Designing a nanobody against Mytilus CLEC4E

The target is CLEC4E from Mytilus: MYFGIFVVLGLIESIRAPCPTTGWTHVGDSCYFFNWEKMAWSEAMEWCRSEGGYLAELNTKEENNKIQHLASIRHQEYYWLGARDEKTEGQWVWENSGTPVTFTDWWPGEPNIDDATIQDCLTLFSSLRFKWLDNDCQKLRRSICEIKLSH

The starting nanobody, numbered sequentially like the target: QVQLVESGGGVVQAGGSLRLSCAASGSTSNIVQMAWYRQAPGNVRRLVAAIIVLNGEKNYEDSVRGRFTISRDNAENTVSLQMNSLKPEDTAIYYCNVVTKDPRTRDYYDSWGQGTQVTVSS

A model of the two together, with the target as the first chain:
């Protein structure tokens, strides 16, 4: 991990550190890792946490587009993201930040309205141009981890 | 299972036109997207154009926008790609693709054609 310290200003300022080990891709203020191992959503979140990150949270169109591009040059698969509809149908929350999902890129007709007692999780599918889908959280999917870089 | 039959590929001079066609048969009632991909030698297969069944929205690769037109015949489950102003860089194997949604599992699945060669000569 690189930290550059800008001493000239008499303050501790960190230059943005590079991404962790091999396999992480730097995009904007974050690093992303495409995990090939298929897991249920909660196991995928735990795996990302063990690497110091979380399932990816895509808050802007620019971030979403860049991640879709990175996914498009990889395998044709489903990938978990870090949002789920936990307690009220249609109210999606980013799990790591705890914030409501406001930017969206749903496939038309998604999310499906389901039984309010069933938790759905956010996924992408390559063949739908990586548009957003709701999926049963117990399905085994690949995943995208994110680590937010400090200033 | 969806079966795809492609036609319309061939050899054409630069500046010319071709029309590719793909007919889907079998379990077609749950098709949600029809698309064309292409693969040039030494490159990955890339999306060229897609059409969403629900709302008719069309999406194009930037390099073909304004030159290619995707269209769908709802009654016959046929997707076509009209390719105008063809360039040598459009030379590739073109593949038909459909995506279906399984209404029981709500999973999406791919089906692929065998591919048809398009060659654009200078």
């Amino acid at each position: 991990m690189y930290f550059g310290i800008f001493v000239v200003l008499g303050l501790i300022e960190s230059i943005r550190a590079p991404c962790p080990t091999t396999g992480w891709t730097h995009v904007g203020d974050s690093c992303y890792f495409f995990n090939w191992e298929k897991m249920a959503w909660s196991e995928a979140m735990e795996w990302c946490r063990s690497e110091g990150g979380y399932l990816a949270e895509l808050n802007t169109k620019e971030e979403n587009n860049k991640i879709q591009h990175l996914a498009s040059i990889r395998h044709q698969e489903y990938y978990w993201l870090g949002a789920r509809d936990e307690k009220t149908e249609g109210q999606w929350v980013w799990e790591n930040s705890g914030t409501p999902v406001t930017f969206t890129d749903w496939w038309p007709g998604e999310p499906n309205i389901d039984d309010a007692t069933i938790q759905d999780c956010l996924t992408l599918f390559s063949s739908l141009r990586f548009k957003w889908l709701d999926n049963d959280c117990q399905k085994l999917r690949r995943s995208i981890c994110e680590i937010k870089l400090s200033h | 299972q969806v079966q795809l039959v492609e036609s319309g590929g061939g050899v054409v001079q630069a500046g010319g036109s071709l029309r590719l066609s793909c007919a889907a048969s079998g379990s077609t009632s749950n098709i949600v997207q029809m698309a064309w991909y292409r693969q040039a030698p030494g490159n990955v297969r890339r999306l060229v154009a897609a059409i969403i069944v629900l709302n008719g929205e069309k999406n194009y690769e930037d390099s073909v926008r304004g030159r290619f037109t995707i269209s769908r015949d709802n009654a016959e489950n046929t997707v076509s790609l009209q390719m105008n102003s063809l360039k040598p860089e459009d030379t590739a194997i073109y593949y038909c693709n459909v995506v279906t949604k399984d209404p029981r599992t709500r999973d999406y699945y791919d089906s692929w054609g065998q591919g048809t060669q398009v060659t654009v000569s200078s």

All structures here, and all verdicts on whether a substitution helps, harms or leaves binding alone, come from computation rather than measurement.

What does I52V/D110N do to the starting nanobody? Predicted binding is unchanged, and the start remains the current lead. In CDR2, the shorter V52 still touches target W107 but no longer reaches P108. In CDR3, N110 preserves the hydrogen bond to target S127, suggesting that this contact needs no charge.

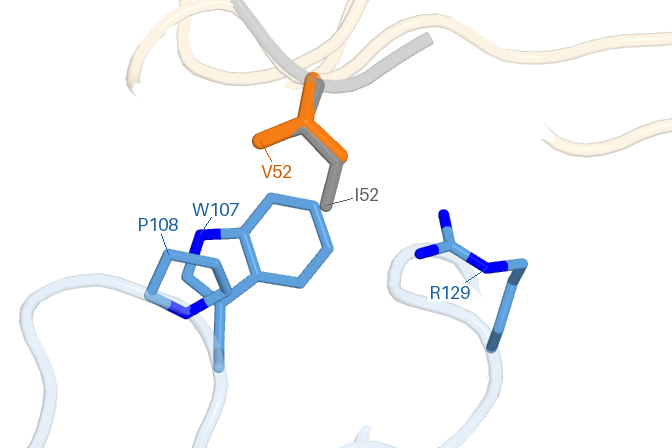
I52V beside target W107, P108 and R129, with the old side chain gray, the new one orange and target residues blue. The close-ups each come from a single predicted structure, whose polar contacts are dashed; the discussion ignores those that don't recur across predictions.

How does D107K in CDR3 fare? Predicted binding is much weaker. Binder D107 forms salt bridges with target K139 and R141, whereas lysine loses both and puts a positive charge near K139. Trading attraction for repulsion probably explains the drop.

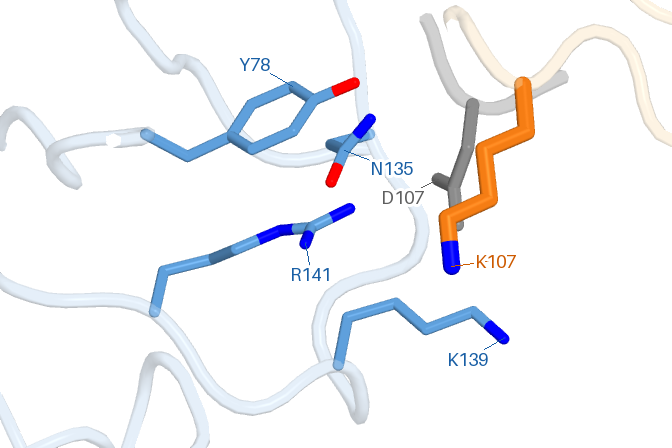
D107K near target N135, K139 and R141.

What follows from T105S/Y108F in CDR3? The predicted effect is neutral. Either residue at binder position 105 only grazes target K139. Binder F108 lacks the tyrosine's hydrogen bond to target E110 but still rests against W107, F125, L128 and L133, so the hydroxyl appears dispensable.

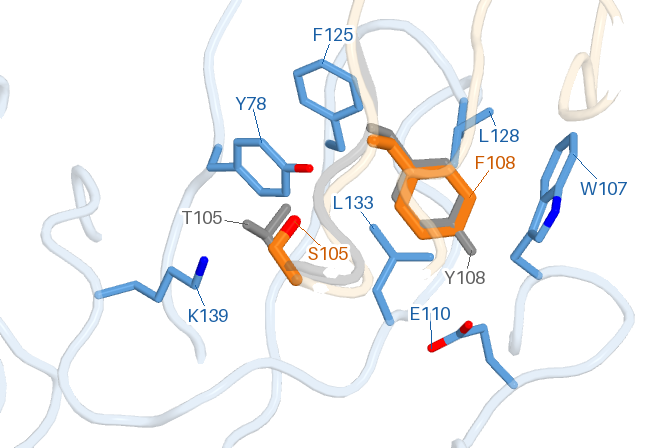
T105S/Y108F with target W107, E110, F125, L128, L133 and K139.

And R106K/Y108H? Predicted binding stays about the same. Binder R106 makes salt bridges with target D114, D120 and D134, of which lysine keeps only the D114 pairing. Binder H108 gives up target W107 and E110, but its ring still meets F125, L128 and L133, which may be enough.

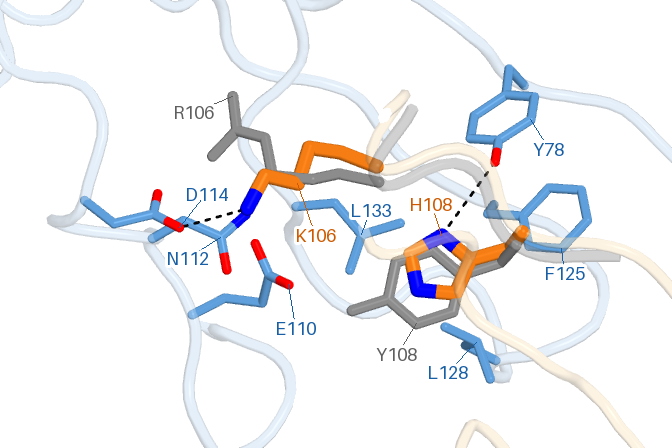
R106K/Y108H with target D114, F125, L128 and L133.

What happens with Y108T alone? Predicted binding is sharply reduced. Threonine hydrogen-bonds to target Y78 and touches F125, but loses W107, E110, L128 and L133. It seems too small to cover this largely hydrophobic patch as a ring does.

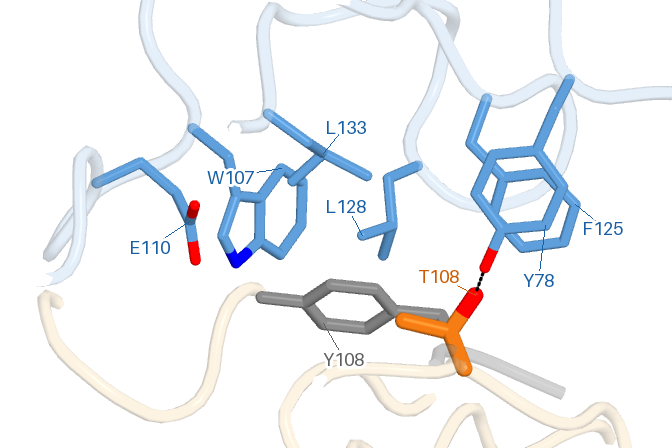
Y108T among target Y78, W107, E110, F125, L128 and L133.

Where does R106W/D107E leave the design? Predicted binding holds level, so the current lead is still the start. Binder E107 maintains the salt bridges to target K139 and R141. Binder W106 lies against target N112 without any of arginine's salt bridges, implying that those bring little net benefit.

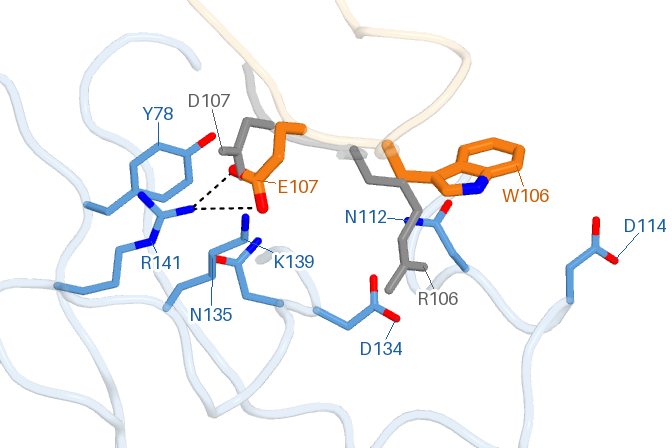
R106W/D107E near target N112, D114, K139 and R141.

What comes of R106N/Y109D in CDR3? Predicted binding is improved, and this variant becomes the current lead. Binder N106 loses the salt bridges and only brushes target N112. Binder Y109 hardly reaches target F125, and D109 has no lasting partner on the target. The contacts do not explain the gain, and neither substitution can be credited alone.

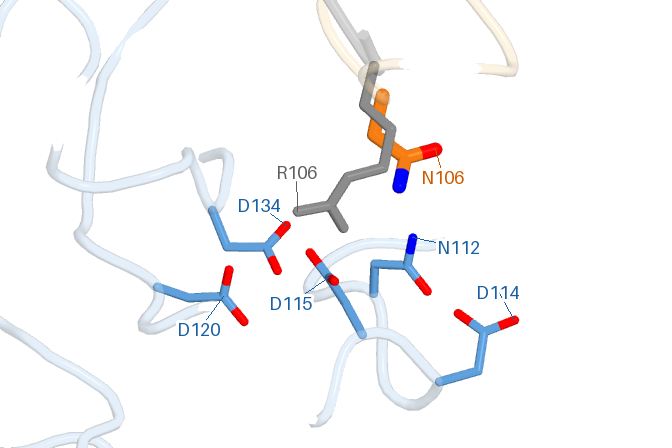
R106N near target N112, D114, D120 and D134.

How does D107N/Y108W compare with this lead? The predicted effect is negative. Uncharged N107 loses the salt bridges to target K139 and R141. The bulkier W108 keeps much of the hydrophobic patch but leaves target F125, and the nanobody shifts, separating its V32 and Q33 from target W107. Lost charge, added bulk or both could be responsible.

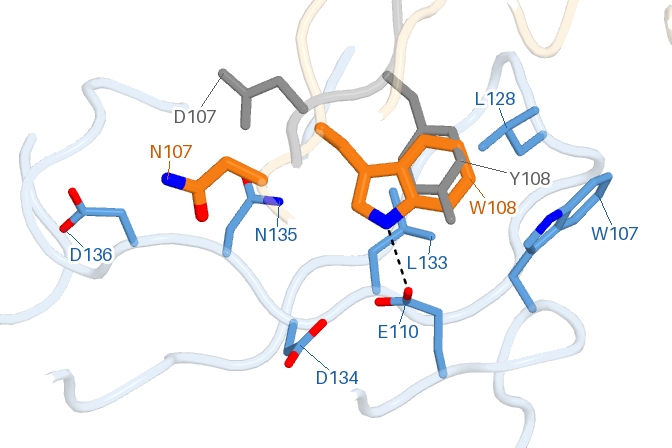
D107N/Y108W with target W107, E110, L128, L133, N135 and D136.

What about Y108V/D110L? Predicted binding falls steeply. Binder V108 retains target F125 and L128 but loses W107, E110 and L133, while L110 cannot keep the hydrogen bond to target S127. The nanobody also moves, pulling its V99 off target S127 and L128. This fits a need for a ring at 108, though leucine may share the blame.

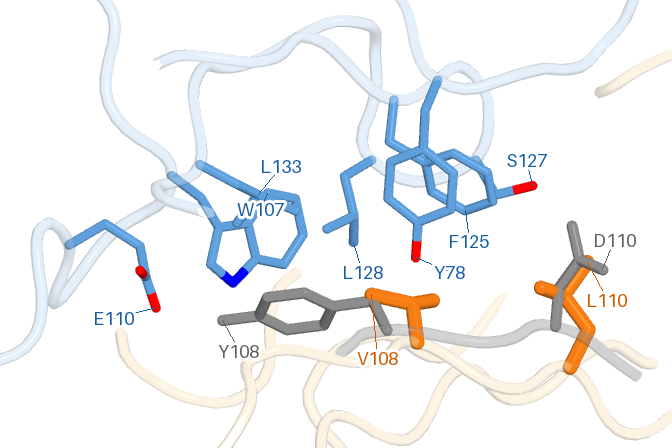
Y108V/D110L with target W107, F125, S127, L128 and L133.

What is the effect of L54G/T105D? Predicted binding is stronger, and both substitutions join the current lead. Binder D105 forms a salt bridge with target K139, which threonine scarcely reaches, and binder N59 and D107 gain hydrogen bonds to target R129 and N135, respectively. In CDR2, neither L54 nor G54 has a stable target contact here. The added charge is the likelier cause, although it is not tested alone.

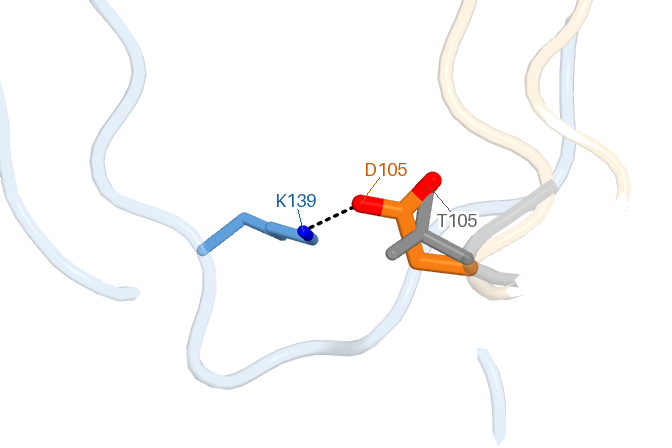
T105D beside target K139.

How does the design respond to I52T? The predicted effect is positive, so T52 is carried forward. Like isoleucine, the smaller and more polar threonine sits against target W107, while binder K101 loses its hydrogen bond to target N112. These contacts offer no clear reason for the improvement.

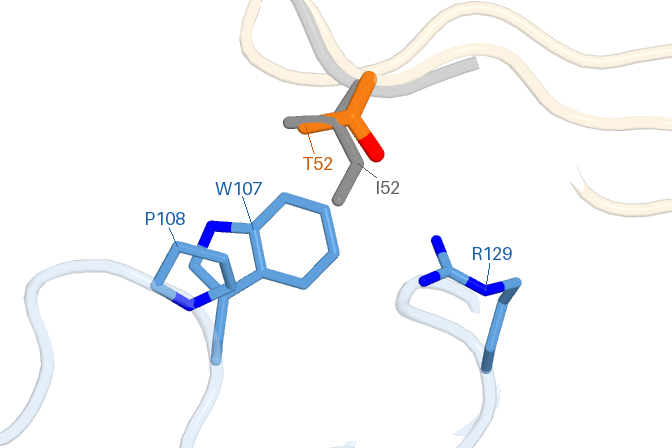
I52T beside target W107, P108 and R129.

What does V32Y/K101N bring? Predicted binding is greatly reduced. In the current lead, V32 in CDR1 touches target W107, and K101 in CDR3 forms a salt bridge with target E110. The variant cannot be placed reliably on the target, so crowding by tyrosine and loss of the charge pair are only possible explanations.

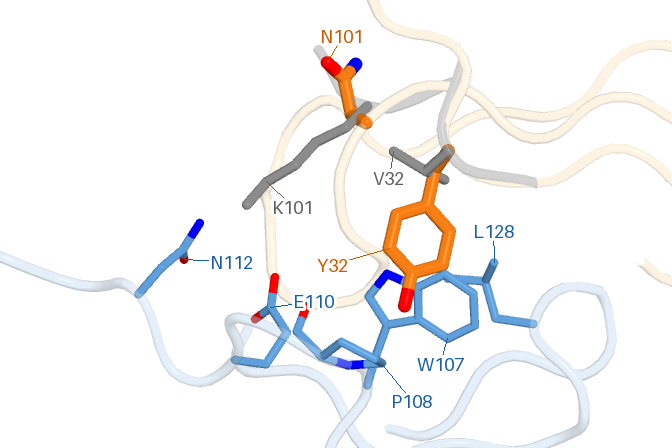
V32Y/K101N laid onto the earlier design's pose, near target W107 and E110.

How does Y108D turn out? The predicted effect is strongly negative. No dependable bound arrangement emerges, so the new contacts are unknown. Aspartate would remove the ring from the hydrophobic patch and bring a negative charge near target E110, both plausibly costly.

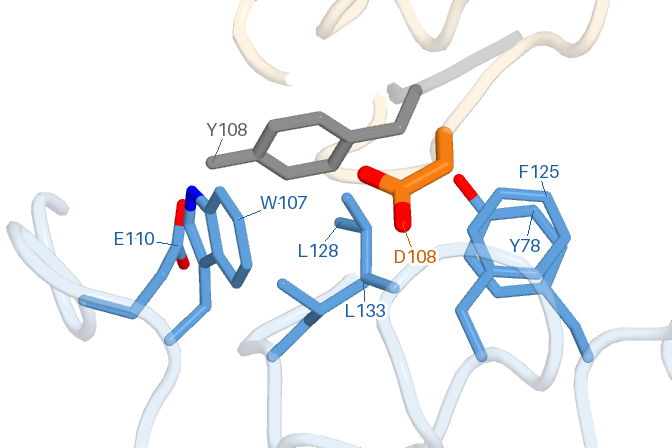
Y108D laid onto the earlier design's pose, among target W107, E110, F125, L128 and L133.

And V99I in CDR3? Predicted binding is far weaker. Isoleucine meets target S127 and L128 as valine does, while binder D110 loses its close fit against S127. The extra methyl group may crowd a tight spot, but so small a change in contacts hardly accounts for the size of the loss.

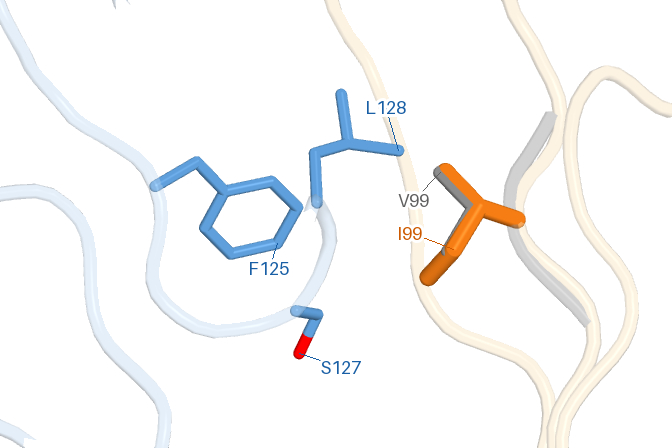
V99I beside target F125, S127 and L128.

What results from D105T/Y108H? Predicted binding is reduced. Binder T105 loses the salt bridge to target K139, H108 loses target W107 and E110, and binder D107 parts from target N135 and R141. Because Y108H is tolerated alongside R106K, the missing acid at 105 is the likelier cause, though the backgrounds differ.

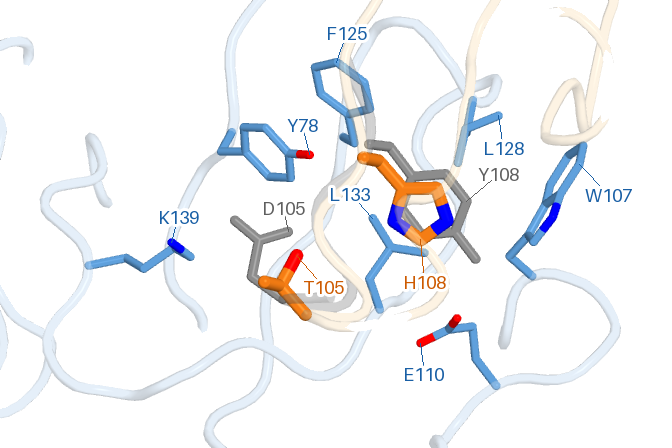
D105T/Y108H with target W107, E110, F125, L128, L133 and K139.

What does Q33E do in CDR1? It makes predicted binding weaker. Glutamate turns a hydrogen bond with target R129 into a salt bridge, yet loses the contact with L128 and the hydrogen bond to the S127 backbone. Glutamine can donate a hydrogen bond where glutamate cannot, which may matter more here than a charge pair.

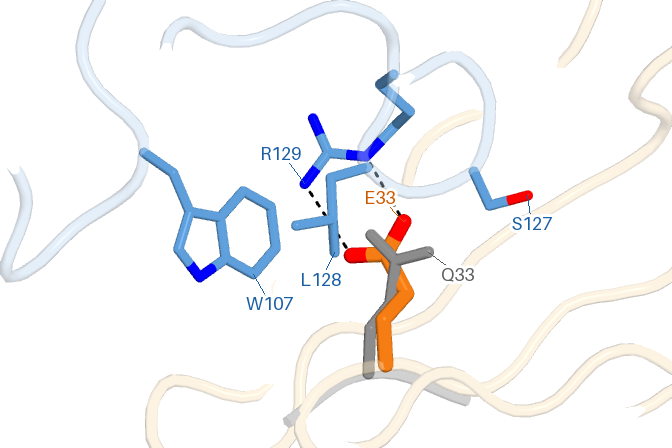
Q33E with target W107, S127, L128 and R129.

The best design overall carries I52T/L54G/T105D/R106N/Y109D. Its predicted binding is much stronger than that of the start, and its interface is modelled with confidence.

Its sequence is: QVQLVESGGGVVQAGGSLRLSCAASGSTSNIVQMAWYRQAPGNVRRLVAAITVGNGEKNYEDSVRGRFTISRDNAENTVSLQMNSLKPEDTAIYYCNVVTKDPRDNDYDDSWGQGTQVTVSS

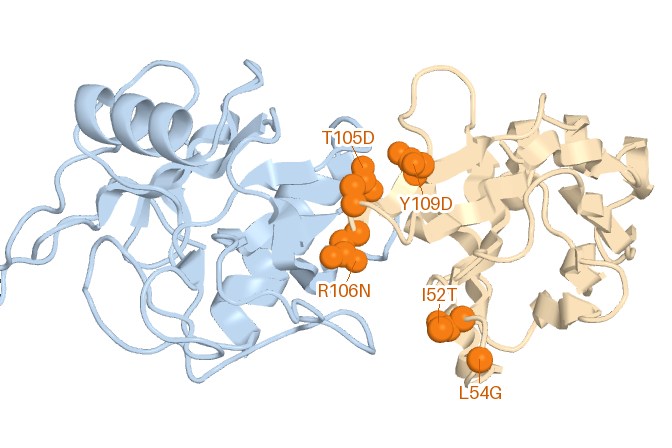
The final complex, with the target pale blue, the binder pale orange and side chains that differ from the start as orange spheres.

For this target, the predictions favor an aromatic ring at binder position 108, set against target W107, F125, L128 and L133. Tyrosine or phenylalanine suits it, with mixed evidence for histidine. They also favor acidic side chains at binder 105 and 107, facing the basic patch of target K139 and R141, and binder Q33 and V99 against target S127 and L128. Threonine is preferred at binder 52, while 106 appears not to need a positive charge. Binder V32 and K101 seem worth keeping, although they are only changed together.

The predictions argue against a small or acidic residue at binder 108, a positive charge at 107, glutamate at 33 and even the modest extra bulk of isoleucine at 99.